User: An arginine stands on a strand of this DUF5675 family protein from Algoriphagus, facing a nanobody's CDR2. How do changes to the nanobody fare here?

Target: MNRLILNREVKSLIQTQGRFRLMDKHGQCIYECYTLELPWMDNQVGKSCIPPGEYRLAHRRSPKYGDHIHVMEVPGRSYILIHPANFVTQLRGCIAVGEKRMDINGDGVPDVANSRKALERLLPLISNGDKLIVL

Starting nanobody: EVQLVESGGGVVQPGGSLRLSCVASRIILKDYATAWYRQTPGNQRDWLATIDSDGDIFYADSVKGRFTVSRDNAKNTVYLQMNSLRPEDTALYYCRDGPYGYWGQGTLVTVSS

The predicted pose of the binder on its target:
């Protein structure tokens, strides 16, 4: 059983920057990428990243995002996803992934790049029921 | 009010060992993931290790093999055993736990020749 660890590194009023580390059953890190989330706003729908805690993951598919990941049973939230996105303004509580951290749109705020590539690399390493640990 | 208290820091020589403790009140540590971090001045806190609610333990590559996490549920305490300490391990060490990610105040470790 793999574990996905979300470590939130930089927190501001605008956004939360972090890293995923995917640990295999032997405790080895087999994939790592950057994350982007909303700031913590008391778990408010549409405005906040999700609370620290342990969640179960499931594969999900939709026309908008294709294959992606559902973060299950977040208290007070629905449809919390790990999906492609570059900017915090594209998020309503979900977790964007990327292989690079850079200021794509020139606004002085770090974004995530290669988001679809990061998700494509993460997806085959996640099984339904794997645990996400949000720190 | 929830409190996490780190202790066990001090001054040691390179190659030495220390054992840090994180004791909690008003929460039960094993119900959540407990994580250890460290921070040097002017830098972000670095994640070091996590023990999850199932008791599975994960380490950052920088400390794997030198640091060991354990939990004593009866004492509501998580430990960080640090061996083979290096000057770059000098930092303020924090634990983090709870439903909203509570922090302790930190305990200072200085590794100096």
């Amino acid at each position: 059983m793999n574990r996905l660890i979300l470590n939130r590194e930089v927190k501001s009023l605008i956004q939360t920057q972090g890293r995923f580390r995917l640990m295999d059953k032997h405790g080895q890190c087999i994939y790592e990428c950057y994350t982007l989330e909303l700031p913590w706003m008391d778990n408010q729908v549409g405005k906040s990243c999700i609370p620290p805690g342990e969640y179960r993951l499931a594969h999900r598919r939709s026309p908008k995002y294709g294959d992606h990941i559902h973060v299950m049973e977040v208290p007070g939230r629905s449809y919390i996803l790990i999906h492609p996105a570059n900017f915090v303004t594209q998020l309503r509580g979900c977790i964007a992934v990327g292989e690079k951290r850079m200021d794509i749109n020139g606004d002085g705020v770090p974004d995530v790049a290669n988001s679809r590539k990061a998700l494509e690399r993460l997806l085959p390493l996640i099984s339904n029921g794997d645990k996400l640990i949000v720190l | 009010e929830v409190q996490l208290v780190e202790s066990g820091g001090g001054v040691v020589q390179p190659g030495g060992s220390l054992r840090l403790s994180c004791v909690a009140s008003r929460i039960i540590l094993k119900d959540y993931a407990t994580a250890w971090y460290r921070q040097t001045p002017g830098n972000q806190r670095d994640w070091l290790a996590t023990i999850d609610s199932d008791g599975d333990i994960f380490y950052a590559d920088s400390v794997k093999g030198r640091f060991t996490v354990s939990r004593d549920n009866a004492k509501n305490t998580v430990y960080l055993q640090m061996n083979s300490l290096r000057p770059e391990d000098t930092a303020l060490y924090y634990c983090r736990d709870g439903p909203y990610g509570y922090w302790g105040q930190g305990t200072l470790v200085t590794v100096s020749s």

Expert: All structures and binding outcomes here are computed, with nothing measured experimentally. Numbering is sequential along each chain, without an antibody scheme. That arginine is the target's R3. Each design is compared with the template, the best so far.

User: Does D52E+D54E+R96G push affinity up or down?

Expert: Far down, in the prediction, with no reliable pose. In the template, both aspartates form salt bridges with the target's R3 and K131, while CDR3's R96 rests against the target's L135. Glutamates keep the charge but reach farther, and glycine removes a side chain. No single change can be blamed.

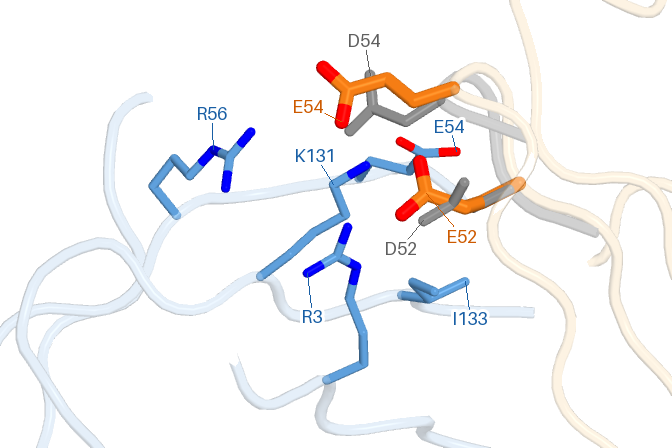
D52E and D54E near the target's R3 and K131, with old side chains gray, new ones orange and target residues blue. Each close-up shows one of several predicted models, with close polar atoms joined by dashes; the discussion ignores those that don't recur across predictions.

User: With D52N alone, would binding remain the same?

Expert: No, predicted binding drops sharply, and no convincing complex forms. Asparagine is about aspartate's size but neutral, so the salt bridges to the target's R3 and K131 probably matter.

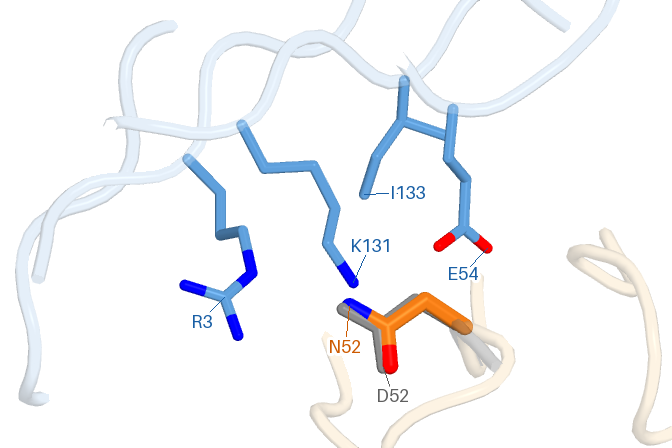
D52N beside the target's R3, K131 and I133.

User: How does I57T+G98F+Y100F affect recognition of the target?

Expert: Predicted recognition suffers greatly, leaving the pose uncertain. In the template, I57 has no lasting contact, G98 grazes the target's P52, and Y100 lies against its W40. New bulk at 98 could crowd the interface, but the changes are not separated.

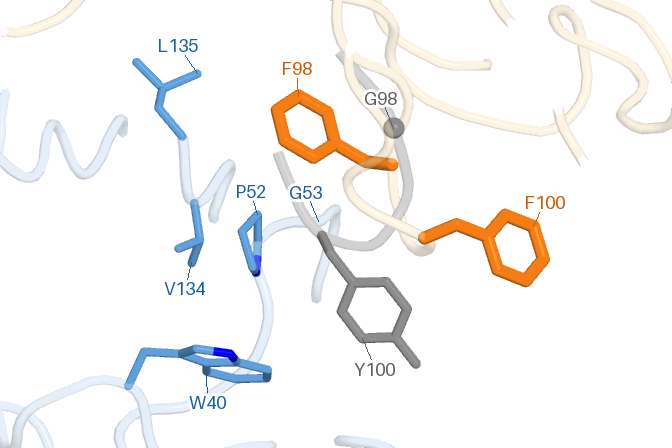
G98F and Y100F with the target's W40, P52 and G53.

User: If the binder carried S53Y, would binding get stronger?

Expert: No, it is expected to weaken greatly, with no dependable pose. The binder's S53 hydrogen-bonds to the target's E54 through both backbone and side chain. Tyrosine's hydroxyl sits much farther out, probably too far to take over.

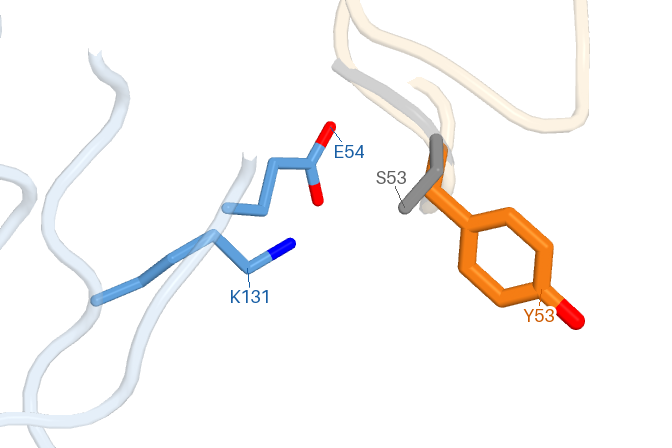
S53Y near the target's E54 and K131.

User: Suppose the template acquires D54N+R96K+P99Y. Which way does binding move?

Expert: Upward, the predictions say, and this becomes the template. The binder's N54 gives up both salt bridges, and Y99 only brushes the target's P52. K96 keeps arginine's contact with the target's L135 and adds a hydrogen bond to its backbone, though it still sits near the like-charged K11. The unchanged G98 gains a backbone-to-backbone hydrogen bond with the target's G53. CDR3 may be better seated, but the credit belongs to the trio.

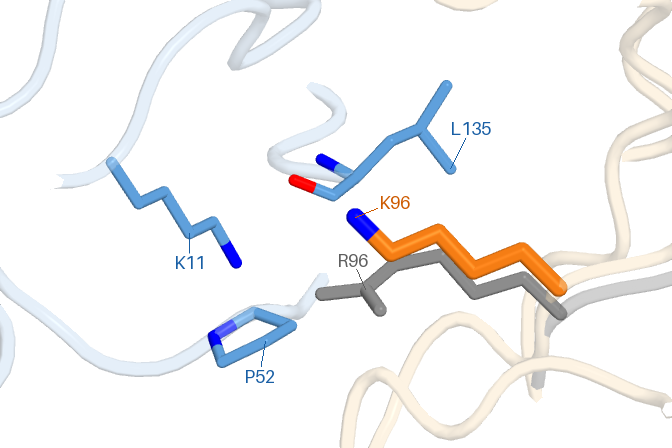
R96K with the target's K11, P52 and L135.

User: True or false: G98F changes binding very little.

Expert: False; modelled binding deteriorates severely, and the pose becomes unreliable. Glycine lets this loop approach the backbone of the target's G53, and a phenyl ring likely prevents that.

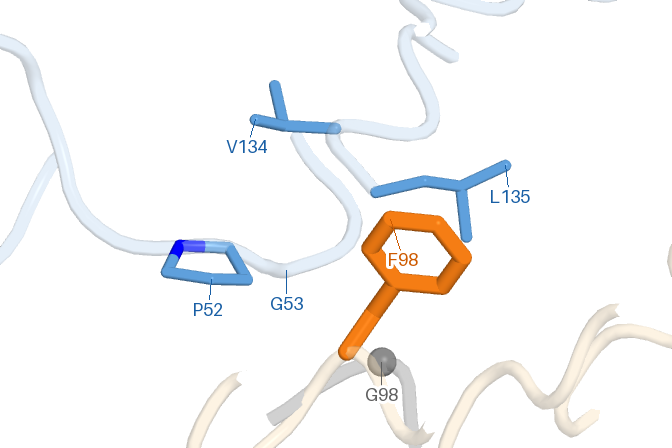
G98F near the target's P52, G53 and V134.

User: Does D52E by itself send affinity up or down?

Expert: Down, as computed. Glutamate keeps the salt bridges to the target's R3 and K131, stays near its negative E54, and adds packing against R3 and I133. These contacts don't explain the loss; perhaps the longer chain fits less comfortably.

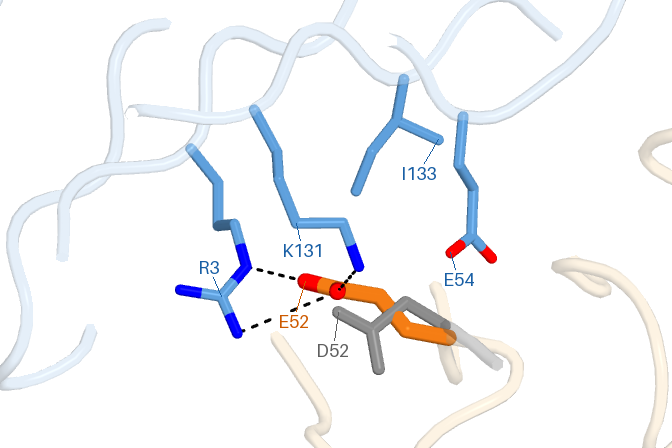
D52E among the target's R3, E54, K131 and I133.

User: Would F58Y+K96R+G98Q leave binding the same?

Expert: No, predicted binding falls steeply, with no trustworthy pose. CDR2's F58 lies across the target's R3, I5 and M23, and tyrosine adds a polar hydroxyl to that largely greasy contact. Arginine returns at 96, and 98 again loses its glycine. That last change is a plausible but unisolated cause.

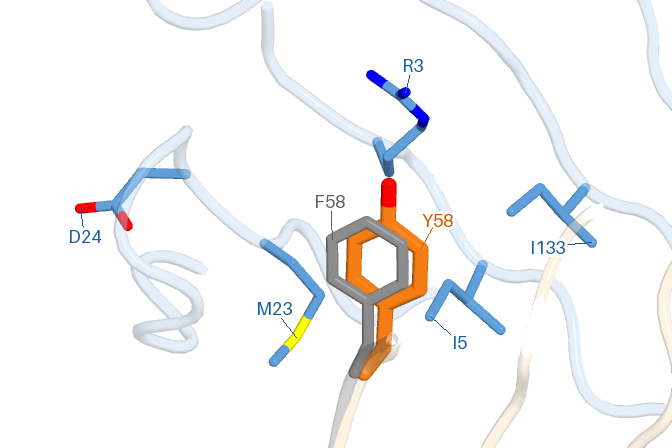
F58Y by the target's R3, I5 and M23.

User: What does Y100L do to recognition?

Expert: Recognition is predicted to suffer. Either side chain only skims the target's P52, but the binder's framework Y37 stops packing against the target's N7. The tyrosine at 100 may support the interface indirectly.

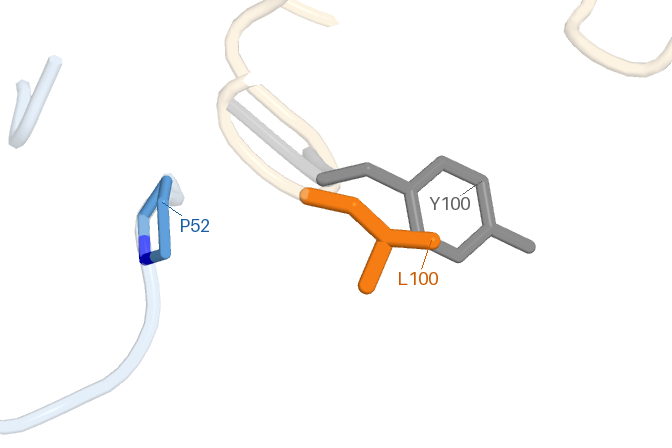
Y100L beside the target's P52.

User: Would D52W+S53R+F58E strengthen binding?

Expert: No, the model has it weakening drastically, without a settled pose. The binder loses the charge that pairs with the target's R3 and K131, the serine hydroxyl that meets its E54, and the ring covering its I5 and M23. Any of these might suffice.

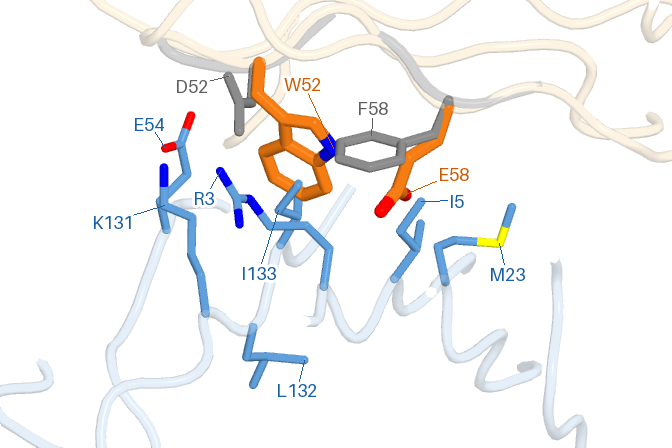
D52W and F58E with the target's R3, I5, M23 and K131.

User: Where would A33F+T50Y+Y100H move binding?

Expert: Far downward, most likely, and no firm pose is predicted. CDR1's A33 hydrogen-bonds through its backbone to the target's E54, while T50 and Y100 lightly touch the target's I133 and L135, and P52, respectively. Rings at 33 and 50 may not fit, though histidine could contribute too.

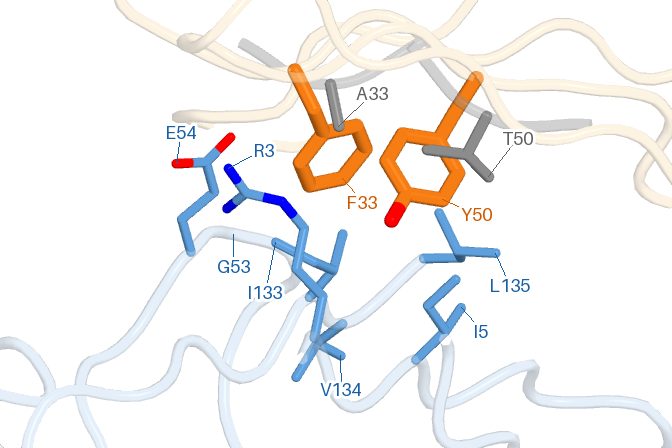
A33F and T50Y near the target's E54, I133 and L135.

User: True or false: N54S makes little difference.

Expert: False; predicted binding improves, and this becomes the template. Asparagine hardly reaches the target's R3 and K131, whereas serine hydrogen-bonds to K131. A short hydroxyl seems well placed for that lysine, even without aspartate's charge.

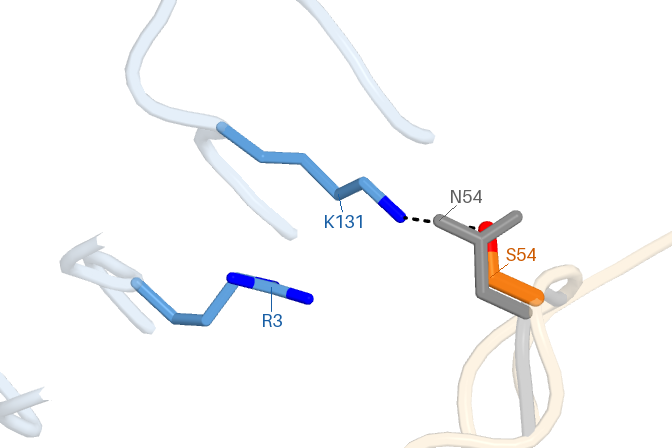
N54S next to the target's R3 and K131.

User: Is affinity higher or lower with S53D?

Expert: Much lower, by prediction, and the pose is in doubt. Serine's hydroxyl can donate a hydrogen bond to the target's E54; aspartate's carboxylate cannot, and probably repels it.

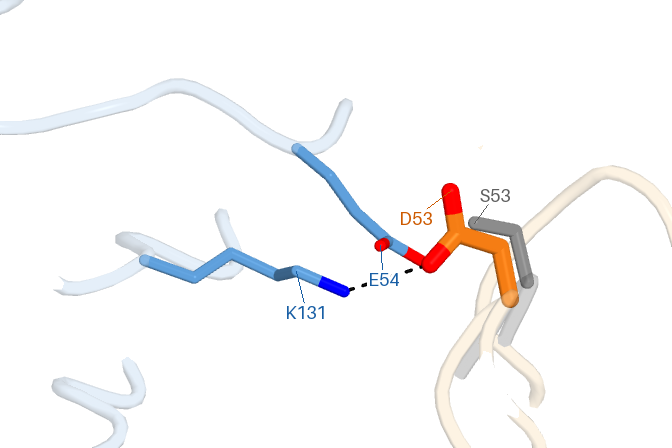
S53D with the target's E54 and K131.

User: Would binding hold steady with A33R+S53R+G101L?

Expert: No, computed binding decreases heavily, with no credible pose. Arginines might seem to suit the target's E54, but A33 and S53 already bond to it at close range, perhaps leaving no room. Leucine also adds bulk where G101 grazes the target's P52, so the cause is unresolved.

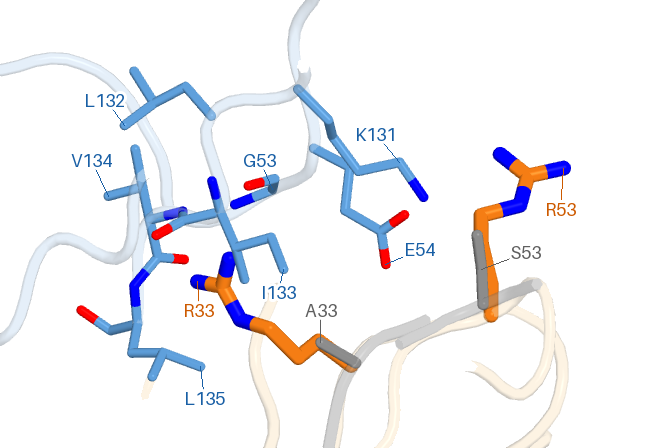
A33R and S53R around the target's G53 and E54.

User: How does D52N+F58H+Y59S affect recognition?

Expert: Predicted recognition suffers badly, and no clear pose emerges. Position 52 loses its charge, histidine offers the target's I5 and M23 a more polar ring, and serine replaces a tyrosine that just brushes M23. D52N is very damaging alone in the starting nanobody, so this says little about the other two.

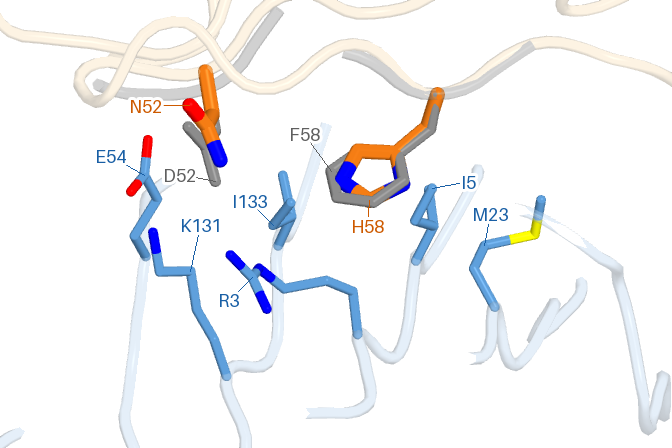
F58H and D52N with the target's R3, I5, M23 and K131.

User: Which design comes out best, and what does this target want?

Expert: The best carries D54S+R96K+P99Y relative to the start, and has far better predicted binding and a confidently modelled interface.

Final nanobody: EVQLVESGGGVVQPGGSLRLSCVASRIILKDYATAWYRQTPGNQRDWLATIDSSGDIFYADSVKGRFTVSRDNAKNTVYLQMNSLRPEDTALYYCKDGYYGYWGQGTLVTVSS

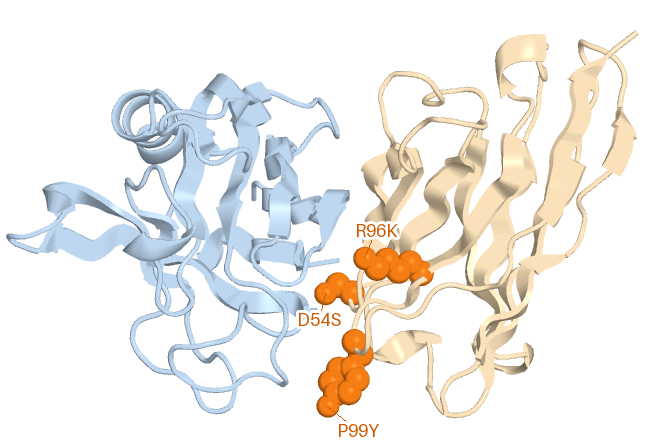
The final complex, with the target pale blue, the binder pale orange and the changed side chains as orange spheres.

In CDR2, the predictions favor aspartate at 52 for the target's R3 and K131, serine at 53 for its E54, and serine over asparagine at 54 for its K131. In CDR3, they favor glycine at 98 against the target's G53 and tyrosine over leucine at 100. K96 and Y99 are supported only as part of a group.

The best design also keeps D56 paired with the target's R3, F58 and W47 over its I5, Y37 at its N7, and small A33 and A35 at its E54 and L135, though none is tested alone. The predictions argue against neutralizing or lengthening the binder's D52, putting a ring or negative charge at 53, and adding bulk at 98.